Q: The target is an XRE family transcriptional regulator from Bacteroidota, possibly a single domain of it: MLTEIEKFVIGEVKKLRTERNMSQADLALSIGVSIGFIGKVESLRYNSKYNLNHINNIAKTLNISPKDLLPKEHL

The starting antibody Fv, numbered sequentially along each chain, is: VH: QVQLVQSGAEVKKPGASVKVSCKASGFTISSVQVHWVRQAPGQRLEWMGWIFPVNDNTIYDAKFQGRVTITRDTSASTAYMELSSLRSEDTAVYYCARLRLGRLAFEVWGQGTLVTVSS VL: DIVMTQSPDSLAVSLGERATINCKSSQSLFDSEDGKYALAWYQQKPGQPPKLLIYWASTRASGVPDRFSGSGSGTDFTLTISSLQAEDVAVYYCKQSYDGFTFGGGTKVEIK

Structure prediction before any mutation:
């Protein structure tokens, strides 16, 4: 089961990629994962989530700090 | 005219390194992913890795991790692929190619660089 | 890892006749967000780099003649050359881009 912080990160990534007109496929290629992985993560119906290396690569892709994908306060 | 022009053929001994250049003209290299793909004689194409020159982000195929280094010089509109610890099975034509994210396809290819590894 | 299998290995076709090349992936290439398949076809002539023909399984790249078409879904894909021309003699490769990049083994097309 996904935790609250995992759902937060997934939501932020989806919001930011969408704002930049990036598809799930575009993000998958940009961080070296399968298209299906992004789809499963974003569906919230699987126990799929981003690890720290994914978060770092996503931040590089989006040109943001990795901390911008995390909540400012603990949950 | 949009094109990728690669450096010339190389002959290397086992254990050496090779560095192949890929110069873009007719477009800004920093705005696209540059991929490297090789093809051994009589064999299928094999993806090696890519670089996104705008932020220097790189991803390598596991087969080449630790031996391949992909770099760029954006002021020269050039990407580079260096393969170290060469073996005879690394004899191949090495291509650079431009990928367009929204299409997931290699639209523009360099002419290829033959690298021959022999004693 | 996704395995890409092409058939046949080689194909001889008379000028003006239909050539059909098959490509099978070891898993679905379906992109559910876009409703498309992450599959492309390339043509490679001797001494030349590959040339993109088809992307997203069925979309013809710019400048590619209408005689080239792609079809298929799931794991089974087909490249069709409706009326073979002399300049179509080449090796044809499929490539998946669903999880990394994997090319098929190629299909050599010759004139019968």
């Amino acid at each position: 089961m996904l935790t609250e912080i995992e759902k937060f990160v997934i939501g932020e990534v989806k919001k930011l990629r969408t704002e930049r007109n990036m598809s799930q496929a575009d993000l998958a290629l940009s961080i070296g994962v399968s298209i299906g992985f992004i789809g499963k993560v974003e569906s919230l119906r699987y126990n799929s989530k981003y690890n720290l290396n994914h978060i770092n690569n996503i931040a590089k892709t989006l040109n943001i700090s990795p901390k911008d994908l995390l909540p400012k306060e603990h949950l | 005219q949009v094109q990728l022009v690669q450096s010339g053929a190389e002959v290397k001994k086992p254990g050496a390194s090779v560095k192949v250049s890929c110069k873009a003209s007719g477009f800004t290299i920093s705005s696209v992913q540059v991929h490297w793909v090789r093809q051994a004689p009589g064999q299928r194409l094999e993806w090696m890795g890519w670089i996104f020159p705008v932020n220097d982000n790189t991803i390598y195929d596991a087969k080449f991790q630790g031996r391949v280094t992909i770099t760029r010089d954006t002021s020269a509109s050039t990407a580079y692929m260096e393969l170290s610890s060469l073996r005879s099975e690394d004899t191949a034509v090495y291509y650079c190619a431009r990928l367009r994210l929204g299409r997931l396809a290699f639209e523009v290819w360099g002419q290829g660089t033959l690298v021959t590894v022999s004693s | 890892d996704i395995v890409m299998t092409q058939s046949p290995d080689s194909l001889a076709v008379s000028l003006g006749e239909r050539a059909t090349i098959n490509c099978k992936s070891s898993q679905s290439l379906f992109d559910s967000e876009d409703g498309k398949y992450a599959l492309a076809w390339y043509q490679q002539k001797p001494g030349q780099p590959p040339k993109l023909l088809i992307y997203w399984a069925s979309t013809r790249a710019s400048g590619v003649p209408d005689r080239f078409s792609g079809s298929g879904s799931g794991t089974d894909f087909t490249l069709t050359i409706s009326s073979l021309q002399a300049e179509d003699v080449a090796v044809y490769y499929c490539k998946q881009s669903y999880d990394g990049f994997t090319f098929g083994g190629g299909t050599k097309v010759e004139i019968k």

A: All structures and binding outcomes here come from computational prediction rather than measurement.

Q: Is predicted binding enhanced by heavy-chain Gly102Arg?

A: No, diminished. In CDR-H3, Gly102 hydrogen-bonds through its backbone to the target's Asp26. Arginine might seem a natural partner for that acid, but it loses the bond and makes no lasting contact. The starting design remains the parent.

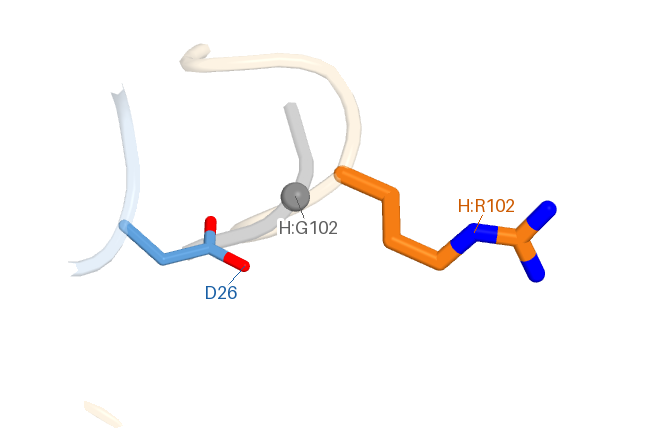
Heavy-chain Gly102Arg near Asp26, with the old side chain gray, the new one orange and target residues blue. In every panel, a dashed line is a polar contact in that particular model; only those that persist from model to model count as bonds in the text.

Q: Where does heavy-chain Leu99Pro stand relative to the parent?

A: Far behind in predicted binding. This CDR-H3 leucine only grazes the target's Leu29, yet proline leaves no reliable binding pose. Proline restricts the backbone and removes an amide hydrogen, so it may distort the loop.

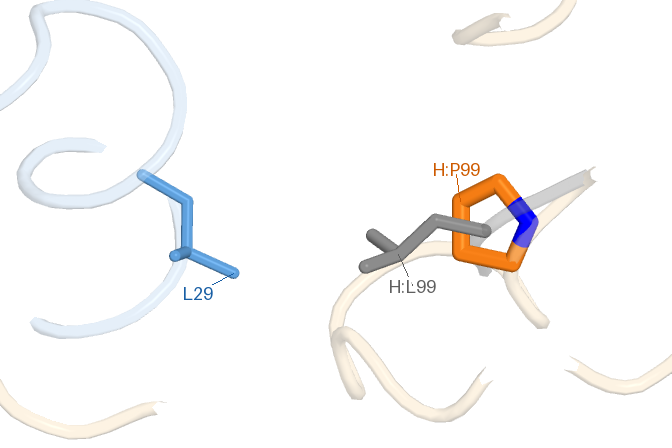
Heavy-chain Leu99Pro laid onto the earlier pose, near target Leu29.

Q: Should I prioritize light-chain Asp34Leu?

A: Yes, predicted binding rises. The CDR-L1 aspartate hardly reaches the target's Ser23, whereas leucine packs against it. An uncharged side chain is probably easier to bury there than a carboxylate. This variant becomes the parent.

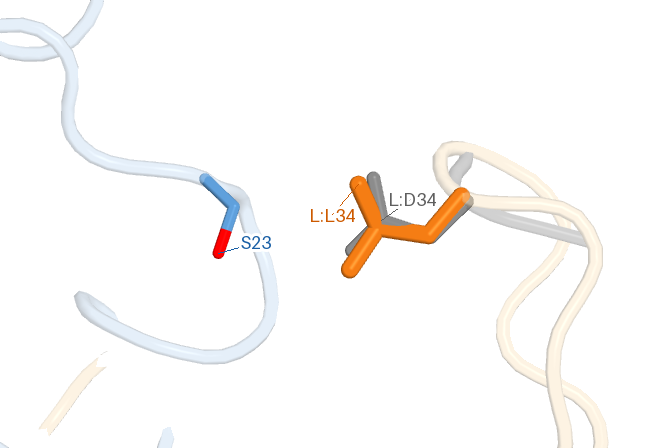
Light-chain Asp34Leu beside target Ser23.

Q: Claim: heavy-chain Trp50Gln and the parent bind about equally in the model. True or false?

A: False; the variant is predicted to bind worse. The CDR-H2 tryptophan rests against the target's Ser30, while glutamine hydrogen-bonds to the backbone of target Leu29. Heavy-chain Phe52 picks up Ser30, but heavy-chain Leu99 and Leu101 both leave Leu29. The new bond apparently cannot repay the lost packing.

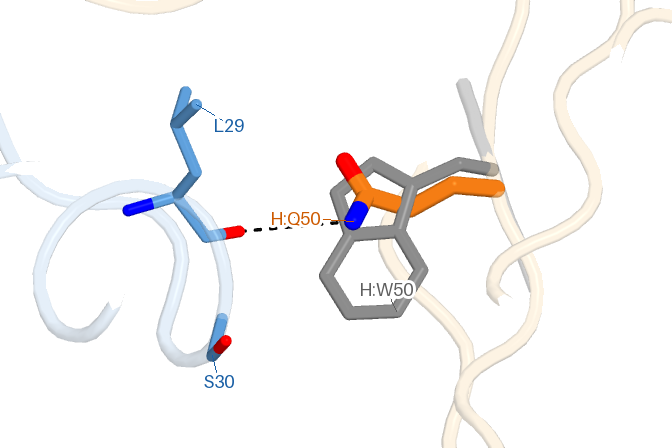
Heavy-chain Trp50Gln with target Leu29 and Ser30.

Q: Quick sanity check on light-chain Glu33Tyr: gain, loss, or wash?

A: A large predicted loss. This CDR-L1 glutamate forms a salt bridge with the target's Arg17, packs against Gln24 and hydrogen-bonds to its backbone, despite the like-charged Glu42 nearby. Tyrosine, bulky and neutral, cannot make that salt bridge, and the model finds no convincing pose.

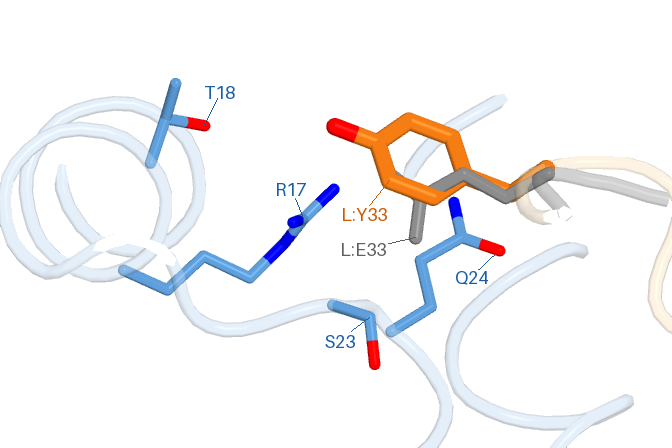
Light-chain Glu33Tyr laid onto the earlier pose, near target Arg17, Thr18, Ser23 and Gln24.

Q: Does heavy-chain Gly102Tyr enhance modelled binding?

A: No, it greatly diminishes it. Where glycine bonded to the target's Asp26, tyrosine yields no dependable pose. The loop may lack room for the ring, or need a backbone shape that glycine adopts most easily.

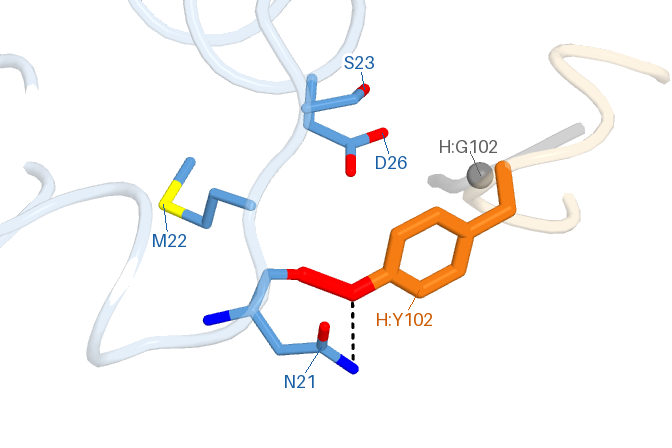
Heavy-chain Gly102Tyr with target Asn21, Met22, Ser23 and Asp26.

Q: How does light-chain Glu33Asp compare with the parent?

A: Its predicted binding falls far behind. Aspartate keeps both the packing and the hydrogen bond with the target's Gln24, but loses the Arg17 salt bridge. The charge is the same and the side chain one carbon shorter, which suggests that reach matters too.

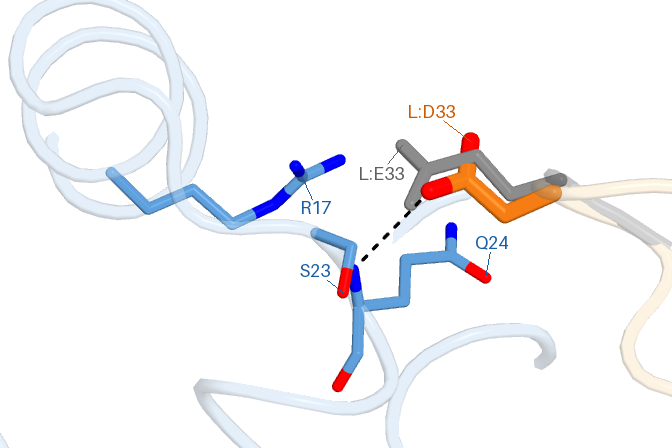
Light-chain Glu33Asp with target Arg17, Ser23 and Gln24.

Q: Does light-chain Asp99Tyr deserve priority?

A: No, predicted binding drops sharply. The CDR-L3 aspartate sits against the target's Ser34, and with tyrosine the complex has no trustworthy pose. A large ring may not fit so close to that target loop.

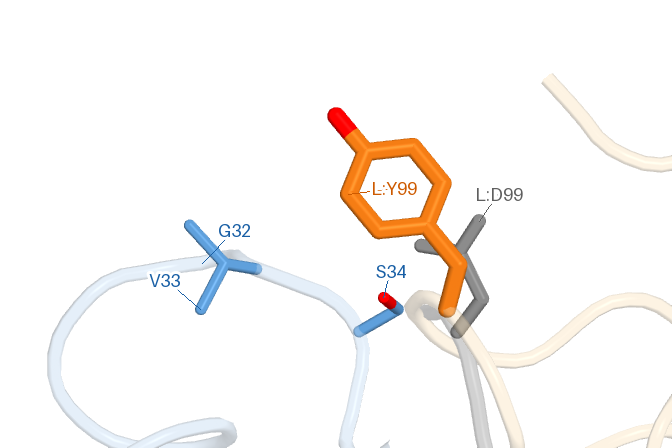
Light-chain Asp99Tyr with target Gly32, Val33 and Ser34.

Q: True or false: heavy-chain Leu104Phe is predicted to bind about as well as the parent?

A: False; it comes out far worse. In the parent, this CDR-H3 leucine packs against the target's Leu29, and phenylalanine touches both Leu29 and Ala25. However, light-chain Leu34 loses target Ser23, and light-chain Glu33 no longer lies near target Glu42. The larger ring may nudge CDR-L1 out of place.

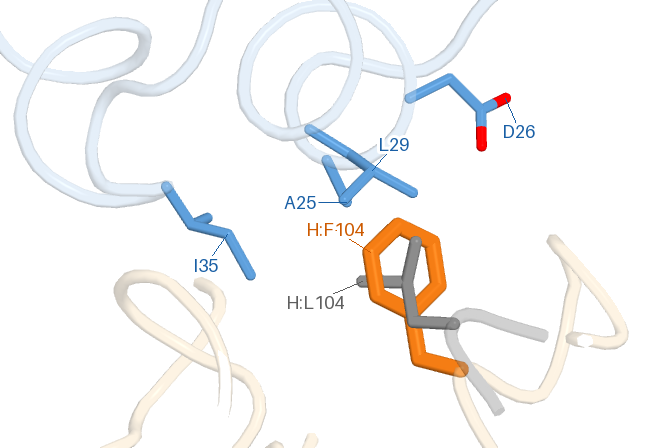
Heavy-chain Leu104Phe with target Ala25, Asp26, Leu29 and Ile35.

Q: Light-chain Glu33Thr: gain, loss, or wash?

A: A heavy loss, as modelled. Threonine gives up the salt bridge and Gln24 contacts for a hydrogen bond to the target's Arg17 and packing on Thr18 and Asn21. The pose shifts. Heavy-chain Trp50 moves from target Ser30 to Leu29 and Gly32, and heavy-chain Gln33 bonds to the Leu29 backbone, while heavy-chain Asn55 and Ile59 lose target Lys60 and Ile31. Glutamate seems to anchor the whole arrangement.

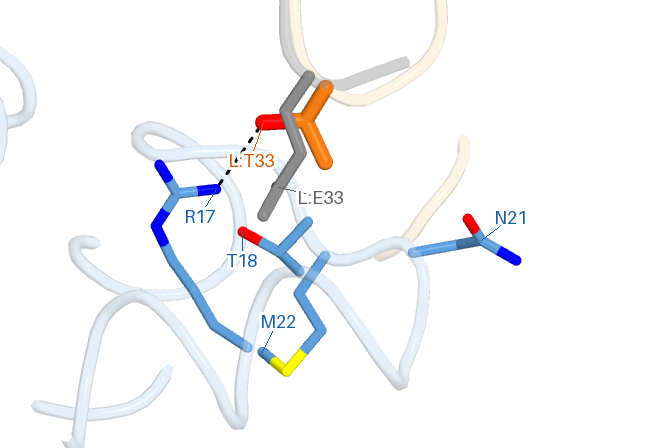
Light-chain Glu33Thr, with the old binder laid onto the new pose, near target Arg17, Thr18, Asn21 and Met22.

Q: Is binding expected to improve with heavy-chain Asn57Leu?

A: Yes, it improves. The CDR-H2 asparagine only brushes the target's Ser30, Asn57 and Lys60. Leucine settles against target Asn57, plausibly a snugger fit, although heavy-chain Ile59 loses target Ile31. This becomes the parent, retaining light-chain Leu34.

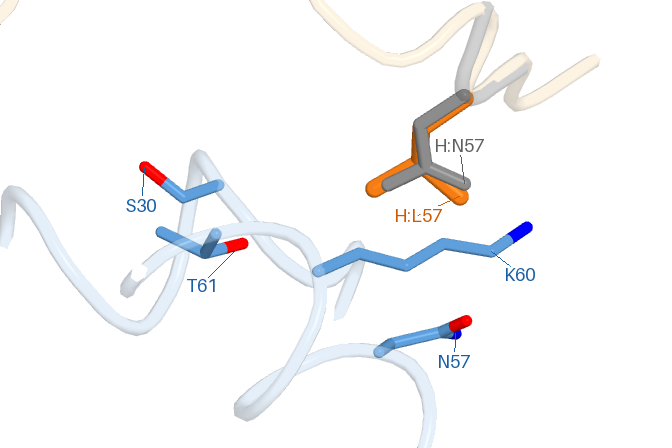
Heavy-chain Asn57Leu with target Ser30, Asn57, Lys60 and Thr61.

Q: Where does heavy-chain Gly102His stand against this parent?

A: Far behind, by prediction. Histidine replaces glycine's backbone bond with its own hydrogen bond and packing on the target's Asp26, and heavy-chain Phe52 gains target Ser30. These added contacts don't explain the loss; strain in the loop might.

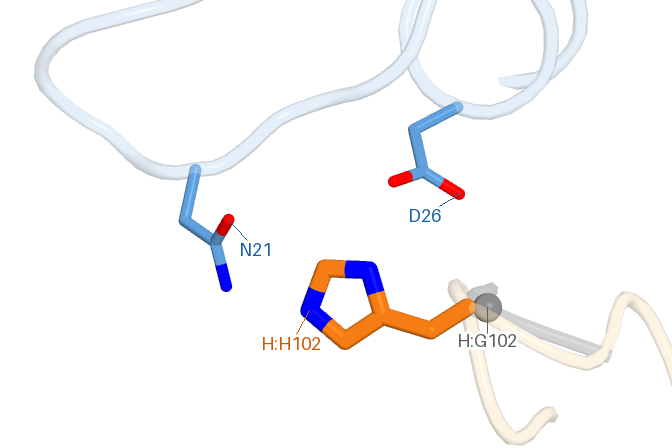
Heavy-chain Gly102His with target Asn21 and Asp26.

Q: Should I prioritize heavy-chain Gly102Arg on the current parent?

A: No, predicted binding falls steeply. Glycine's bond to the target's Asp26 gives way to no credible pose at all. The two mutations adopted since the first step do not make arginine acceptable.

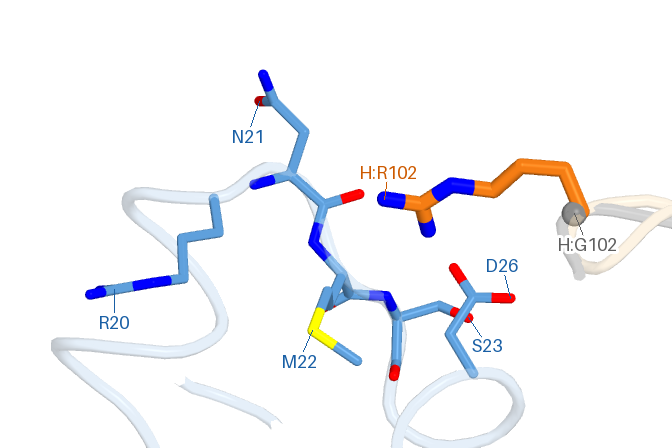
Heavy-chain Gly102Arg laid onto the earlier pose, near target Arg20, Asn21, Met22, Ser23 and Asp26.

Q: Claim: heavy-chain Trp50His is about equal to the parent in predicted binding. True or false?

A: False; it is predicted to bind better. Histidine keeps tryptophan's packing on the target's Ser30 and adds a hydrogen bond to its backbone. Heavy-chain Gln33 now bonds to Ser30, heavy-chain Asn55 bonds to target Asn63, and heavy-chain Ile59 regains target Ile31, though heavy-chain Leu101 leaves target Leu29. Unlike glutamine, the small polar ring preserves the Ser30 contact, and it may let its neighbors draw closer. This is the new parent.

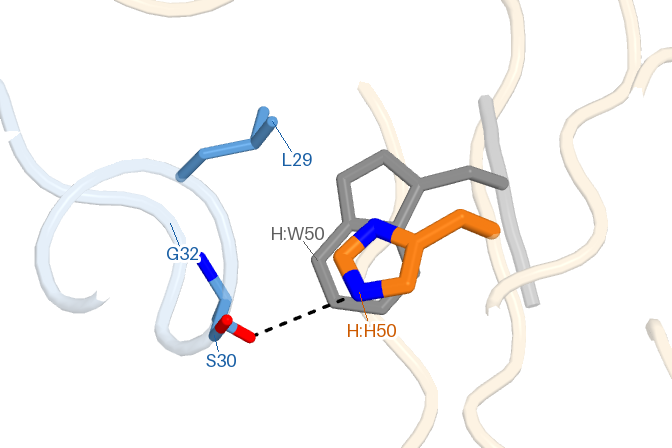
Heavy-chain Trp50His with target Leu29, Ser30 and Gly32.

Q: Quick check on light-chain Tyr98Val: gain, loss, or wash?

A: A large computed loss. This CDR-L3 tyrosine lies across the target's Ser34, Ile35 and Gly36, bonding backbone to backbone with Ile35 and also to the Gly36 backbone. With valine, the model cannot place the antibody with confidence. A short, branched side chain probably cannot cover that surface.

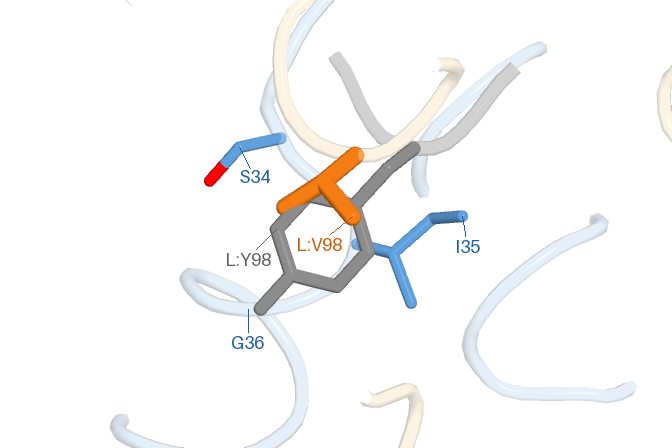
Light-chain Tyr98Val with target Ser34, Ile35 and Gly36.

Q: Does heavy-chain Leu57Ile enhance predicted binding?

A: No, it is much diminished. Both isomers pack against the target's Asn57 and Lys60, so local contacts don't explain it. Elsewhere, heavy-chain Gly102 loses its bond to target Asp26, hinting that branching nearer the backbone changes how the antibody sits.

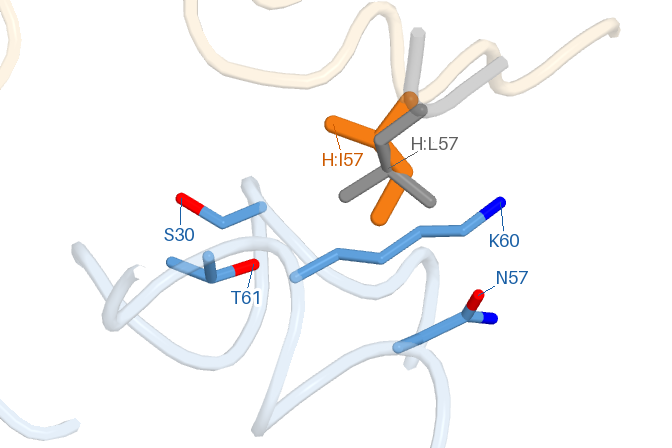
Heavy-chain Leu57Ile with target Ser30, Asn57, Lys60 and Thr61.

Q: How does heavy-chain Gly102Leu fare against the parent?

A: It is behind in modelled binding. Leucine keeps the backbone hydrogen bond to the target's Asp26, so that bond alone is not enough. Glycine's small size or flexibility seems to count as well.

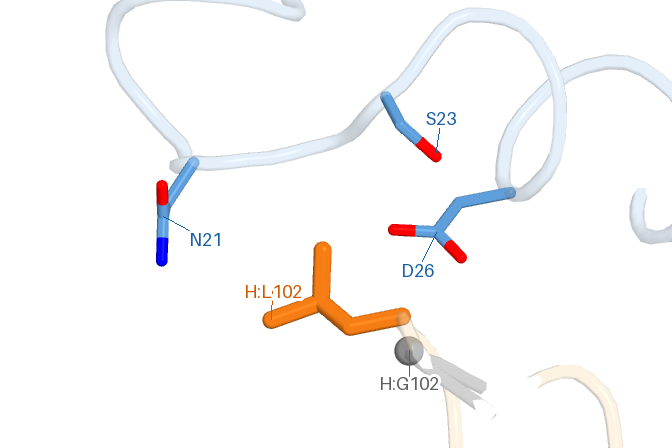
Heavy-chain Gly102Leu with target Asn21, Ser23 and Asp26.

Q: Is heavy-chain Asp56Glu worth prioritizing?

A: Not particularly; predicted binding is essentially unchanged. Either acid at this CDR-H2 position only skims the target's Lys60, so the extra length has little to act on. The parent stays.

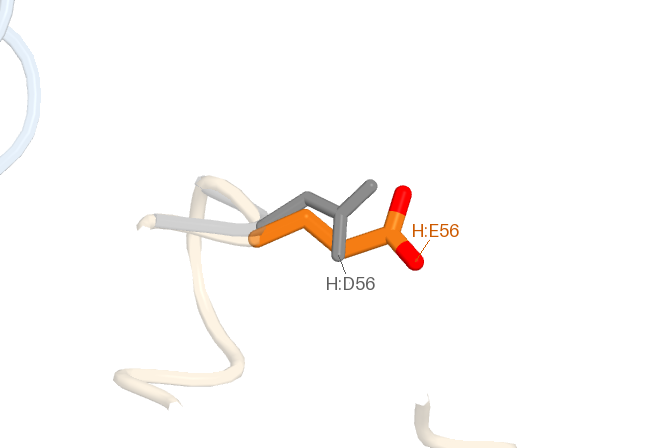
Heavy-chain Asp56Glu, with no target residue close enough to be drawn.

Q: Which design is best overall?

A: The one carrying light-chain Asp34Leu + heavy-chain Asn57Leu + heavy-chain Trp50His. It is predicted to bind far better than the starting design, with a confidently modelled interface.

Its sequence is: VH: QVQLVQSGAEVKKPGASVKVSCKASGFTISSVQVHWVRQAPGQRLEWMGHIFPVNDLTIYDAKFQGRVTITRDTSASTAYMELSSLRSEDTAVYYCARLRLGRLAFEVWGQGTLVTVSS VL: DIVMTQSPDSLAVSLGERATINCKSSQSLFDSELGKYALAWYQQKPGQPPKLLIYWASTRASGVPDRFSGSGSGTDFTLTISSLQAEDVAVYYCKQSYDGFTFGGGTKVEIK

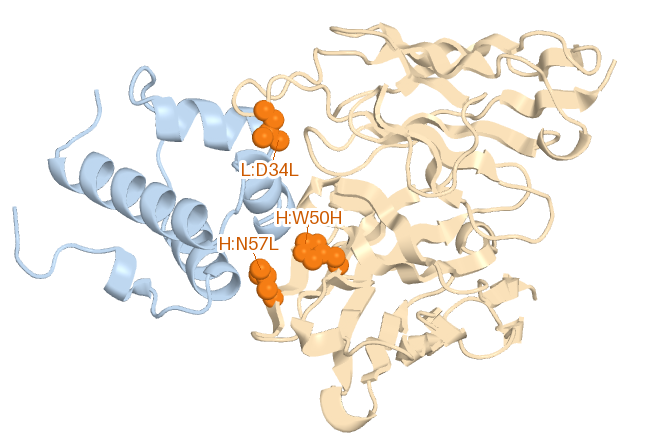
The final complex, with the target pale blue, the binder pale orange and side chains that differ from the start as orange spheres.

Q: What does this target want from a binder?

A: In the light chain, the predictions favor glutamate at 33, long enough to pair with target Arg17, and leucine at 34 against target Ser23. They also favor Tyr98 across target Ser34 to Gly36, with the compact Asp99 beside it.

In the heavy chain, they favor Leu99 and Leu104 around target Leu29, and glycine at 102, bonding to target Asp26. Position 50 does best with a small polar ring that both packs and bonds at target Ser30, and position 57 with leucine against target Asn57 and Lys60. Position 56 accepts either acid.

The predictions argue against side chains at heavy-chain 102, proline at heavy-chain 99, aromatic rings at heavy-chain 104 or light-chain 99, and shrinking light-chain Tyr98. Even conservative swaps, such as aspartate at light-chain 33 or isoleucine at heavy-chain 57, can be costly, and a new contact is no guarantee of better predicted binding.